Client: My target is a ricin B lectin domain-containing protein from Rhizoctonia solani, possibly just one domain of it: MSTPSSGPYRISQPNDNLLTMQDNLVGSPISILTPTGNPEEQDWHLQNEGGSITLKNLKHNLYAGVEENNEPGAPVVGVAAPFKWKLKAAEPSKFLLYVDGADEPLYLDYSLLKAFPPRTALSPQPGTPWTLQRVE

The starting minibinder is: MSELEREFLEKLEKVREIARKYGLKVDSDDPEEALDWLNENQDKMSVKDMETVYKLIMRMMILARKIKAAQ

Predicted complex (target, then binder):
Amino acid sequence: MSTPSSGPYRISQPNDNLLTMQDNLVGSPISILTPTGNPEEQDWHLQNEGGSITLKNLKHNLYAGVEENNEPGAPVVGVAAPFKWKLKAAEPSKFLLYVDGADEPLYLDYSLLKAFPPRTALSPQPGTPWTLQRVE
Amino acid sequence: MSELEREFLEKLEKVREIARKYGLKVDSDDPEEALDWLNENQDKMSVKDMETVYKLIMRMMILARKIKAAQ
Repeated sequence: MSTPSSGPYRISQPNDNLLTMQDNLVGSPISILTPTGNPEEQDWHLQNEGGSITLKNLKHNLYAGVEENNEPGAPVVGVAAPFKWKLKAAEPSKFLLYVDGADEPLYLDYSLLKAFPPRTALSPQPGTPWTLQRVE
Repeated sequence: MSELEREFLEKLEKVREIARKYGLKVDSDDPEEALDWLNENQDKMSVKDMETVYKLIMRMMILARKIKAAQ
């Protein structure tokens, strides 16, 4: 199966580092944290759109996206409108998540800007694929 | 000077303009050193300017790789 079905997922990097939305404010950074004890903030409704997906946080009902142009280093934040990500399969349940930038694909990855909790940003390098683990 | 090199220098000047707004200096033209500088100074500037500088530095890293590949 090259494309995940619509439904609830945890989206992770190695060592149980989960894509996390910690508040309901548009423009707030999406972060990466180990399990926080509130799994809905780390659970995402993935909607399969055929050639792309959207990711809506189950606790806050905002999408993972970018507010302005798709640029290297653009922060990935909570946005109100659906935001489409493309997938490239690496292994079963492991995918690169990317968007089209002006000159090249840009990938969901850790930001190089140091912060705690670690934040996400668009990267021109693919990085480590995300594990999409169906919940329920 | 190539188009890539012109864009690189333009982005570097924009980083320096923002830094000067806060009395800060970016002495290096190496994007990795500029990123280290940003990480050391990010709390001294507004969130918006810090994000702008980060995006500029990331663009500079991409341009530097493209310039090297074209040689």

What is the site like?

Consultant: It is mostly loops, including the target's Glu71 to Pro75, Ser111 to Ala115, and Pro124, where nonpolar side chains mix with charged ones. All structures and outcomes here are computed, not measured. The starting binder has no reliably predicted position on the target.

Client: What does Q42L do?

Consultant: Binder Gln42, in helix 2, has no contacts that can be assigned. With leucine the modelled interface improves greatly, and this mutant becomes the running best. Leu42 rests against target Ala115, whose methyl group probably suits a nonpolar neighbour.

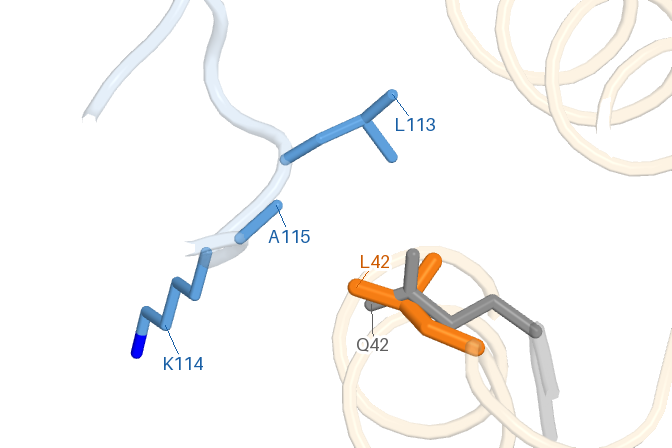
Q42L is shown near target Leu113, Lys114 and Ala115, with the old side chain gray, the new one orange and target residues blue. In every panel, a dashed line is a polar contact in that particular model; the text goes by what most predictions agree on, which may be fewer bonds.

Client: And M50I+Y54D, in helix 3?

Consultant: Binder Met50 touches target Leu113, while binder Tyr54 lies against target Gly73, Leu112 and Leu113 and hydrogen-bonds to the Leu112 backbone. Predicted binding is sharply reduced, so neither mutation stays. No dependable pose remains. A short, charged aspartate may suit those leucines poorly, though the pair doesn't isolate it.

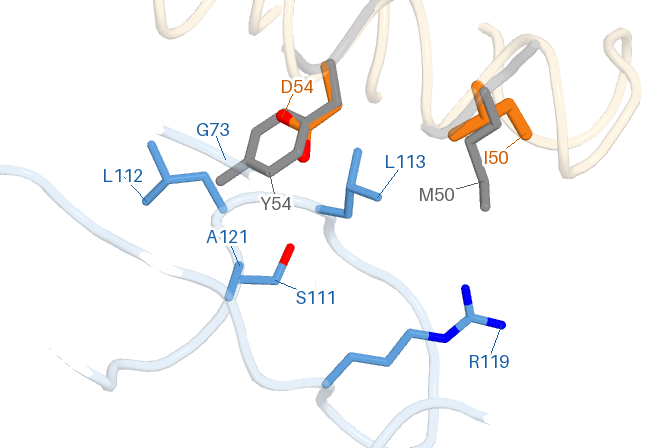
M50I+Y54D is shown with target Gly73, Leu112 and Leu113.

Client: How about I62V+R65K?

Consultant: In helix 3, Ile62 meets target Pro72, and the binder's Arg65 grazes target Gln125. The pair is predicted to be neutral and is not kept. Val62 touches target Pro72 and Pro124, binder Lys65 still brushes Gln125, and binder Met58 gains target Gly73. These conservative swaps seem to preserve the local chemistry.

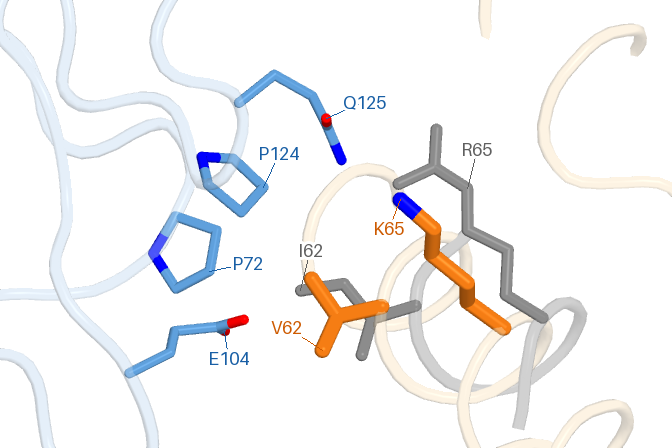
I62V+R65K appears beside target Pro72, Pro124 and Gln125.

Client: What happens with N39F+E51I?

Consultant: Asn39, in helix 2, hydrogen-bonds to the backbone of target Leu112 and Lys114 and nestles against Leu113 and Lys114. Binder Glu51, in helix 3, touches target Pro75. The mutant is expected to hurt badly and is dropped. Its placement becomes uncertain, perhaps because phenylalanine cannot replace the amide's hydrogen bonds.

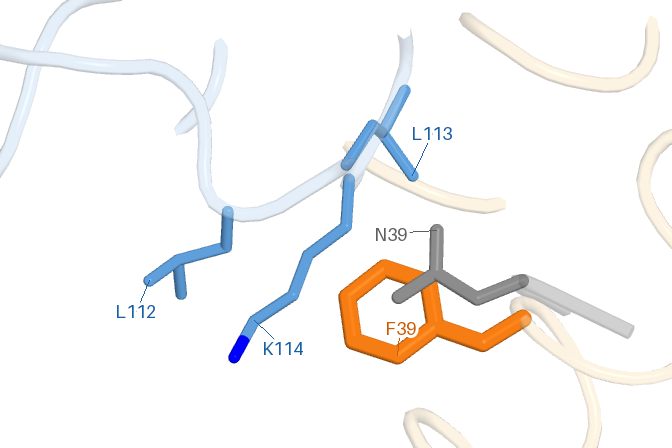
N39F is drawn with target Leu112, Leu113 and Lys114.

Client: What about L38M+I62F?

Consultant: Leu38, in helix 2, leans on target Leu113, and binder Ile62 on target Pro72. The modelled interface deteriorates severely, so the running best stands. There is no trustworthy pose to inspect. Both replacements are hydrophobic, which suggests that shape matters in at least one place.

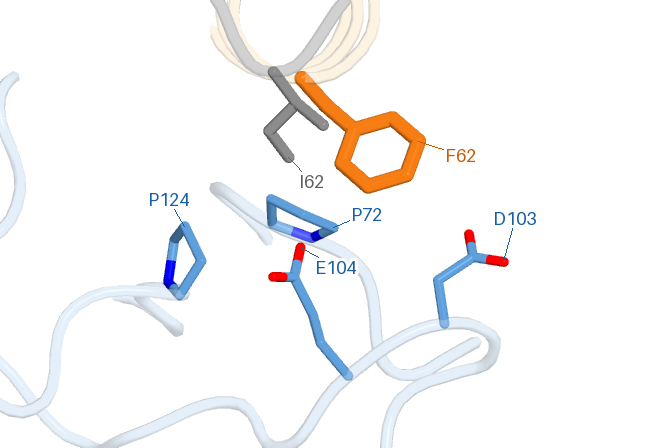
I62F is shown near target Pro72 and Pro124.

Client: And L35R+L38V?

Consultant: These helix 2 leucines contact target Leu112 and Leu113, respectively. The pair is predicted to be strongly deleterious and is discarded. The binder loses its defined position, possibly because arginine brings charge to a nonpolar patch while valine shortens the reach.

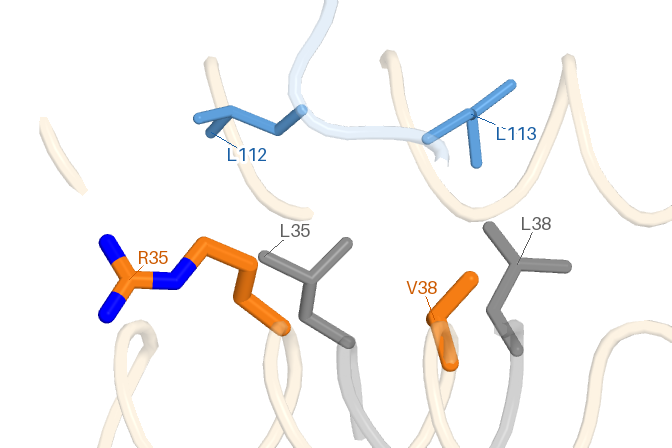
L35R+L38V appears with target Leu112 and Leu113.

Client: How does L42F+Y54H fare?

Consultant: Binder Leu42 touches target Ala115, and binder Tyr54 spans target Gly73, Leu112 and Leu113. Predicted binding is essentially unchanged, and the running best stays. Phe42 reaches target Leu113 as well as Ala115, while His54 keeps only Gly73. Binder Met58 trades target Pro124 for Leu112, and binder Lys66 loses a salt bridge to target Asp103. The new packing may offset the losses, so histidine alone need not be harmless.

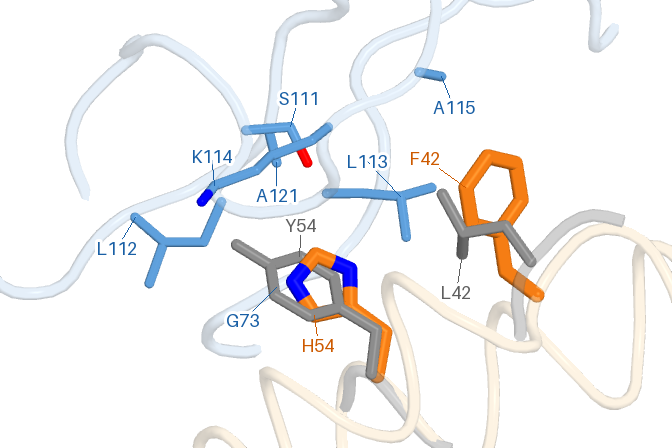
L42F+Y54H is drawn with target Gly73, Leu112, Leu113 and Ala115.

Client: What does L35Y do?

Consultant: Binder Leu35 sits against target Leu112. This mutation alone is expected to hurt greatly and is left behind. No reliable arrangement emerges, and the likely difficulty is fitting a larger ring with a polar tip into leucine's space.

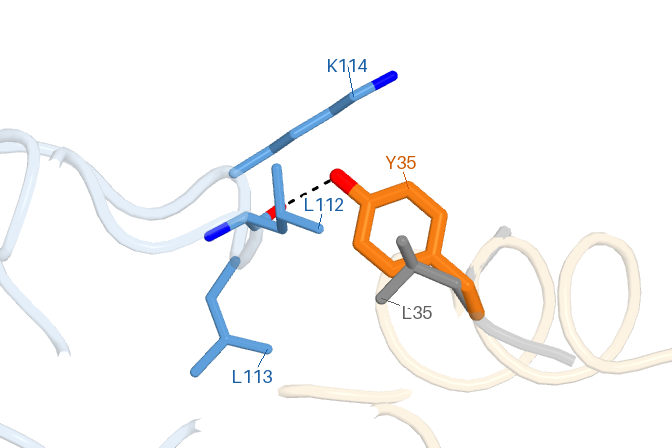
L35Y is shown beside target Leu112, Leu113 and Lys114.

Client: And E10R+E51N?

Consultant: Glu10, in helix 1, has no consistent contact with the target, and binder Glu51 touches target Pro75. Predicted binding is much improved, making this the running best. Arg10 also lacks a stable partner, and Asn51 only skims target Pro75 and Leu113. Binder Arg59 gains target Pro72, while the bridge from binder Lys66 to target Asp103 disappears. These contacts don't explain so large a gain. Shedding negative charge might help near the target's acidic residues, but neither mutation can be credited alone.

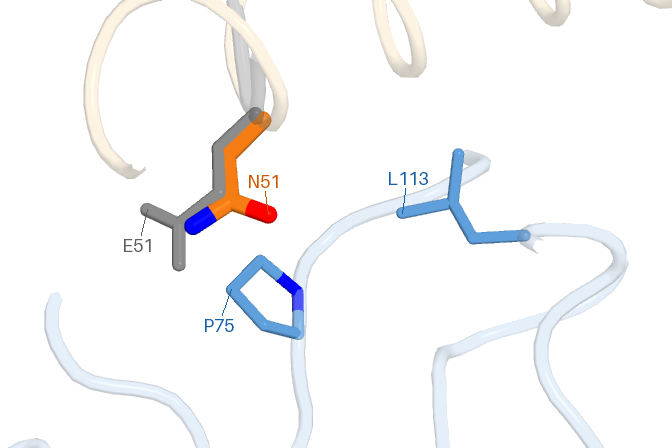
E51N appears with target Pro75 and Leu113.

Client: What about L35V+Y54R?

Consultant: Binder Leu35 and Tyr54 share target Leu112, and the tyrosine also covers Gly73 and Leu113. The modelled interface deteriorates markedly, so both mutations are dropped. The pose is unresolved. Valine may be too short, or arginine a poor substitute for a flat ring.

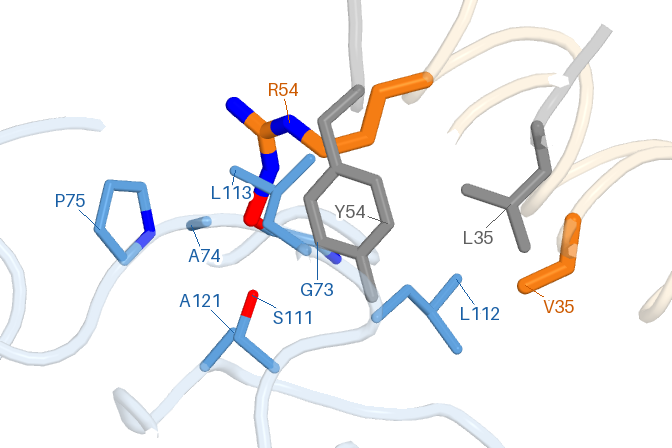
L35V+Y54R is drawn near target Gly73, Leu112 and Leu113.

Client: How does L38A+L42H turn out?

Consultant: Binder Leu38 contacts target Leu113, and binder Leu42 now meets target Lys114 and Ala115. The mutant is predicted to be highly deleterious and is not adopted. Ala38 has no lasting target contact, His42 shifts to Leu113, and binder Met58 gains target Leu112. That apparently cannot replace the leucines' hydrophobic packing.

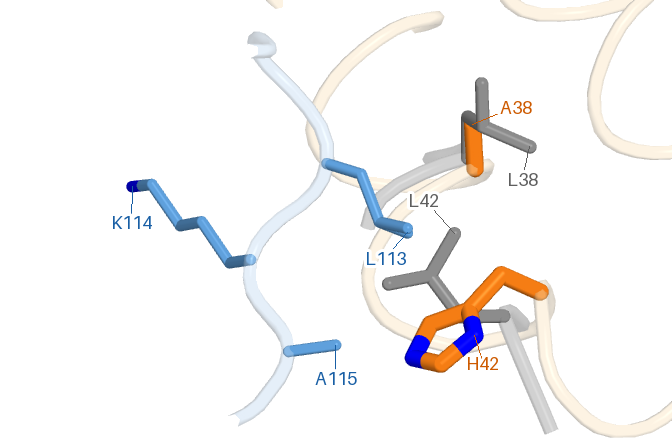
L38A+L42H is shown with target Leu113, Lys114 and Ala115.

Client: And N39L+N51V?

Consultant: Binder Asn39 hydrogen-bonds to the target backbone at Leu112 and Lys114, while binder Asn51 lightly brushes target Pro75 and Leu113. Predicted binding is greatly reduced, so both asparagines stay. The mutant cannot be placed with confidence. Leucine is close to asparagine in size, pointing to lost hydrogen bonding, although Val51 could contribute.

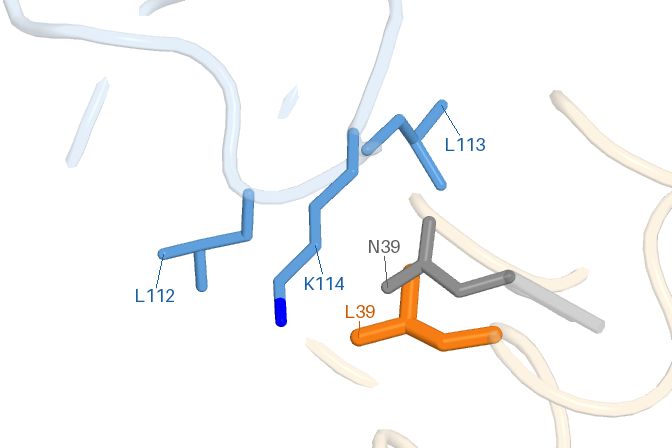
N39L appears beside target Leu112, Leu113 and Lys114.

Client: What happens with L38V+K55F?

Consultant: Binder Leu38 touches target Leu113. Lys55, in helix 3, runs along target Glu71, Gly73 and Ala74, forming a salt bridge with Glu71. The pair is expected to hurt severely and is set aside. No clear pose survives, plausibly through the lost charge pairing, the shorter side chain at 38, or both.

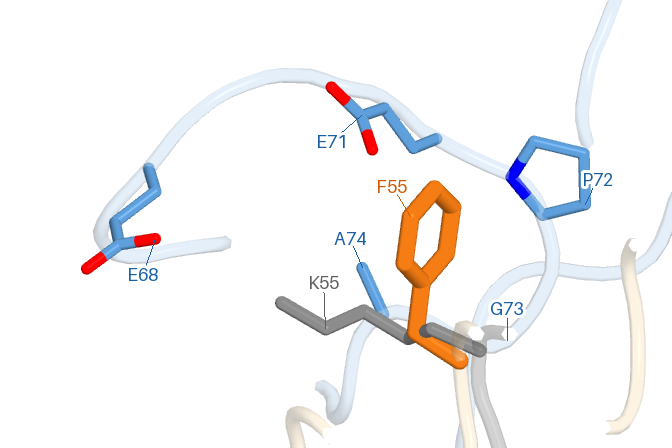
K55F is drawn with target Glu68, Glu71, Gly73 and Ala74.

Client: How about Y54I+K55Y?

Consultant: Binder Tyr54 lies across target Gly73, Leu112 and Leu113, and binder Lys55 pairs with target Glu71. The modelled interface deteriorates sharply, leaving the running best in place. New contacts cannot be assigned, but losing both the ring at 54 and the charge at 55 could loosen the hold on both loops.

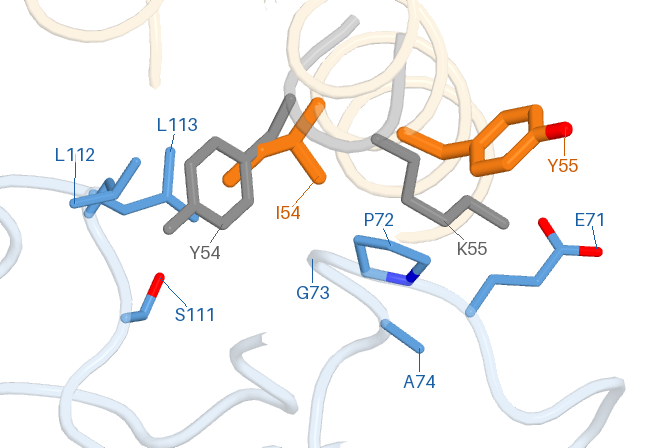
Y54I+K55Y is shown near target Glu71, Gly73, Leu112 and Leu113.

Client: And N39M+Y54S?

Consultant: Binder Asn39 and Tyr54 both hydrogen-bond to the backbone of target Leu112 and touch Leu113. This is predicted to be strongly deleterious and is not carried forward. The pose is unreliable, perhaps because methionine lacks the amide and serine's hydroxyl cannot reach as far as tyrosine's.

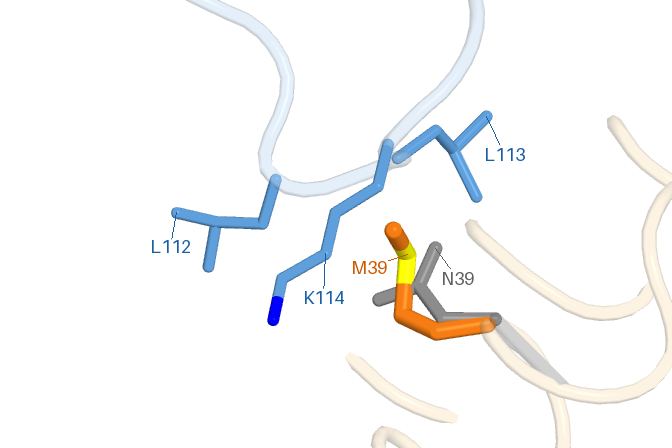
N39M, laid onto the earlier design's pose, appears with target Leu112, Leu113 and Lys114.

Client: What does V47E+M50I do?

Consultant: In helix 3, Val47 makes no persistent target contact, and Met50 touches target Leu113. The modelled interface improves, and this becomes the running best. Glu47 forms a salt bridge with target Arg119, while Ile50 keeps the Leu113 contact. The bridge is a plausible cause, though it is not tested alone. Since Ile50 is tolerated here, Y54D looks the likelier problem in M50I+Y54D.

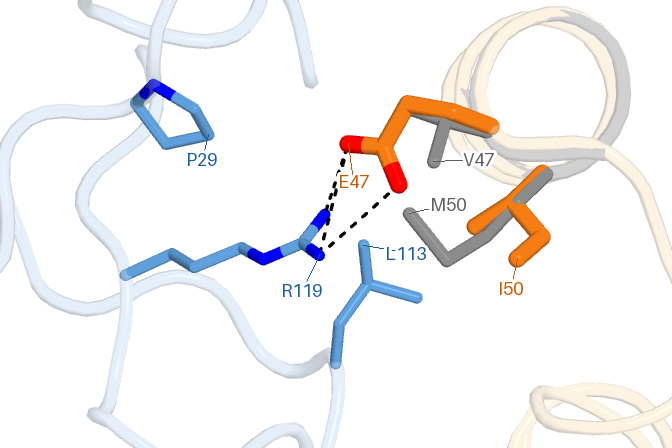
V47E+M50I is drawn with target Pro29, Leu113 and Arg119.

Client: Which design is best overall?

Consultant: The one carrying E10R+Q42L+V47E+M50I+E51N, whose interface is confidently modelled and whose predicted binding is greatly improved over the start: MSELEREFLRKLEKVREIARKYGLKVDSDDPEEALDWLNENLDKMSEKDINTVYKLIMRMMILARKIKAAQ

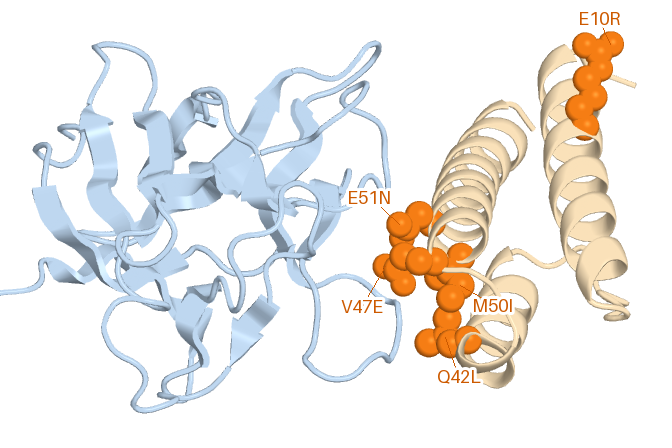
The final complex shows the target in pale blue and the binder in pale orange, with side chains that differ from the start as orange spheres.

Client: So what does this target want from a binder?

Consultant: The predictions favor nonpolar cover for target Leu112, Leu113 and Ala115, supplied by binder Leu35, Leu38, Leu42 and Ile50. Among the gains, only leucine at 42 is isolated by a single mutation. They also favor hydrogen bonds to that loop's backbone, from an amide at binder position 39 and a tyrosine at 54.

Around this core, binder Met58, Arg59 and Ile62 cover target Pro72, with Met58 and Ile62 also reaching Pro124. Complementary charges complete the modelled interface: binder Lys55 pairs with target Glu68 and Glu71, and binder Glu47 with target Arg119.

On the binder, the predictions argue against tyrosine at 35. Less certainly, since the mutations come in pairs, they disfavor charge at 35, smaller residues at 35 or 38, hydrophobic replacements at 39, nonaromatic residues at 54, and aromatic rings at 55 or 62.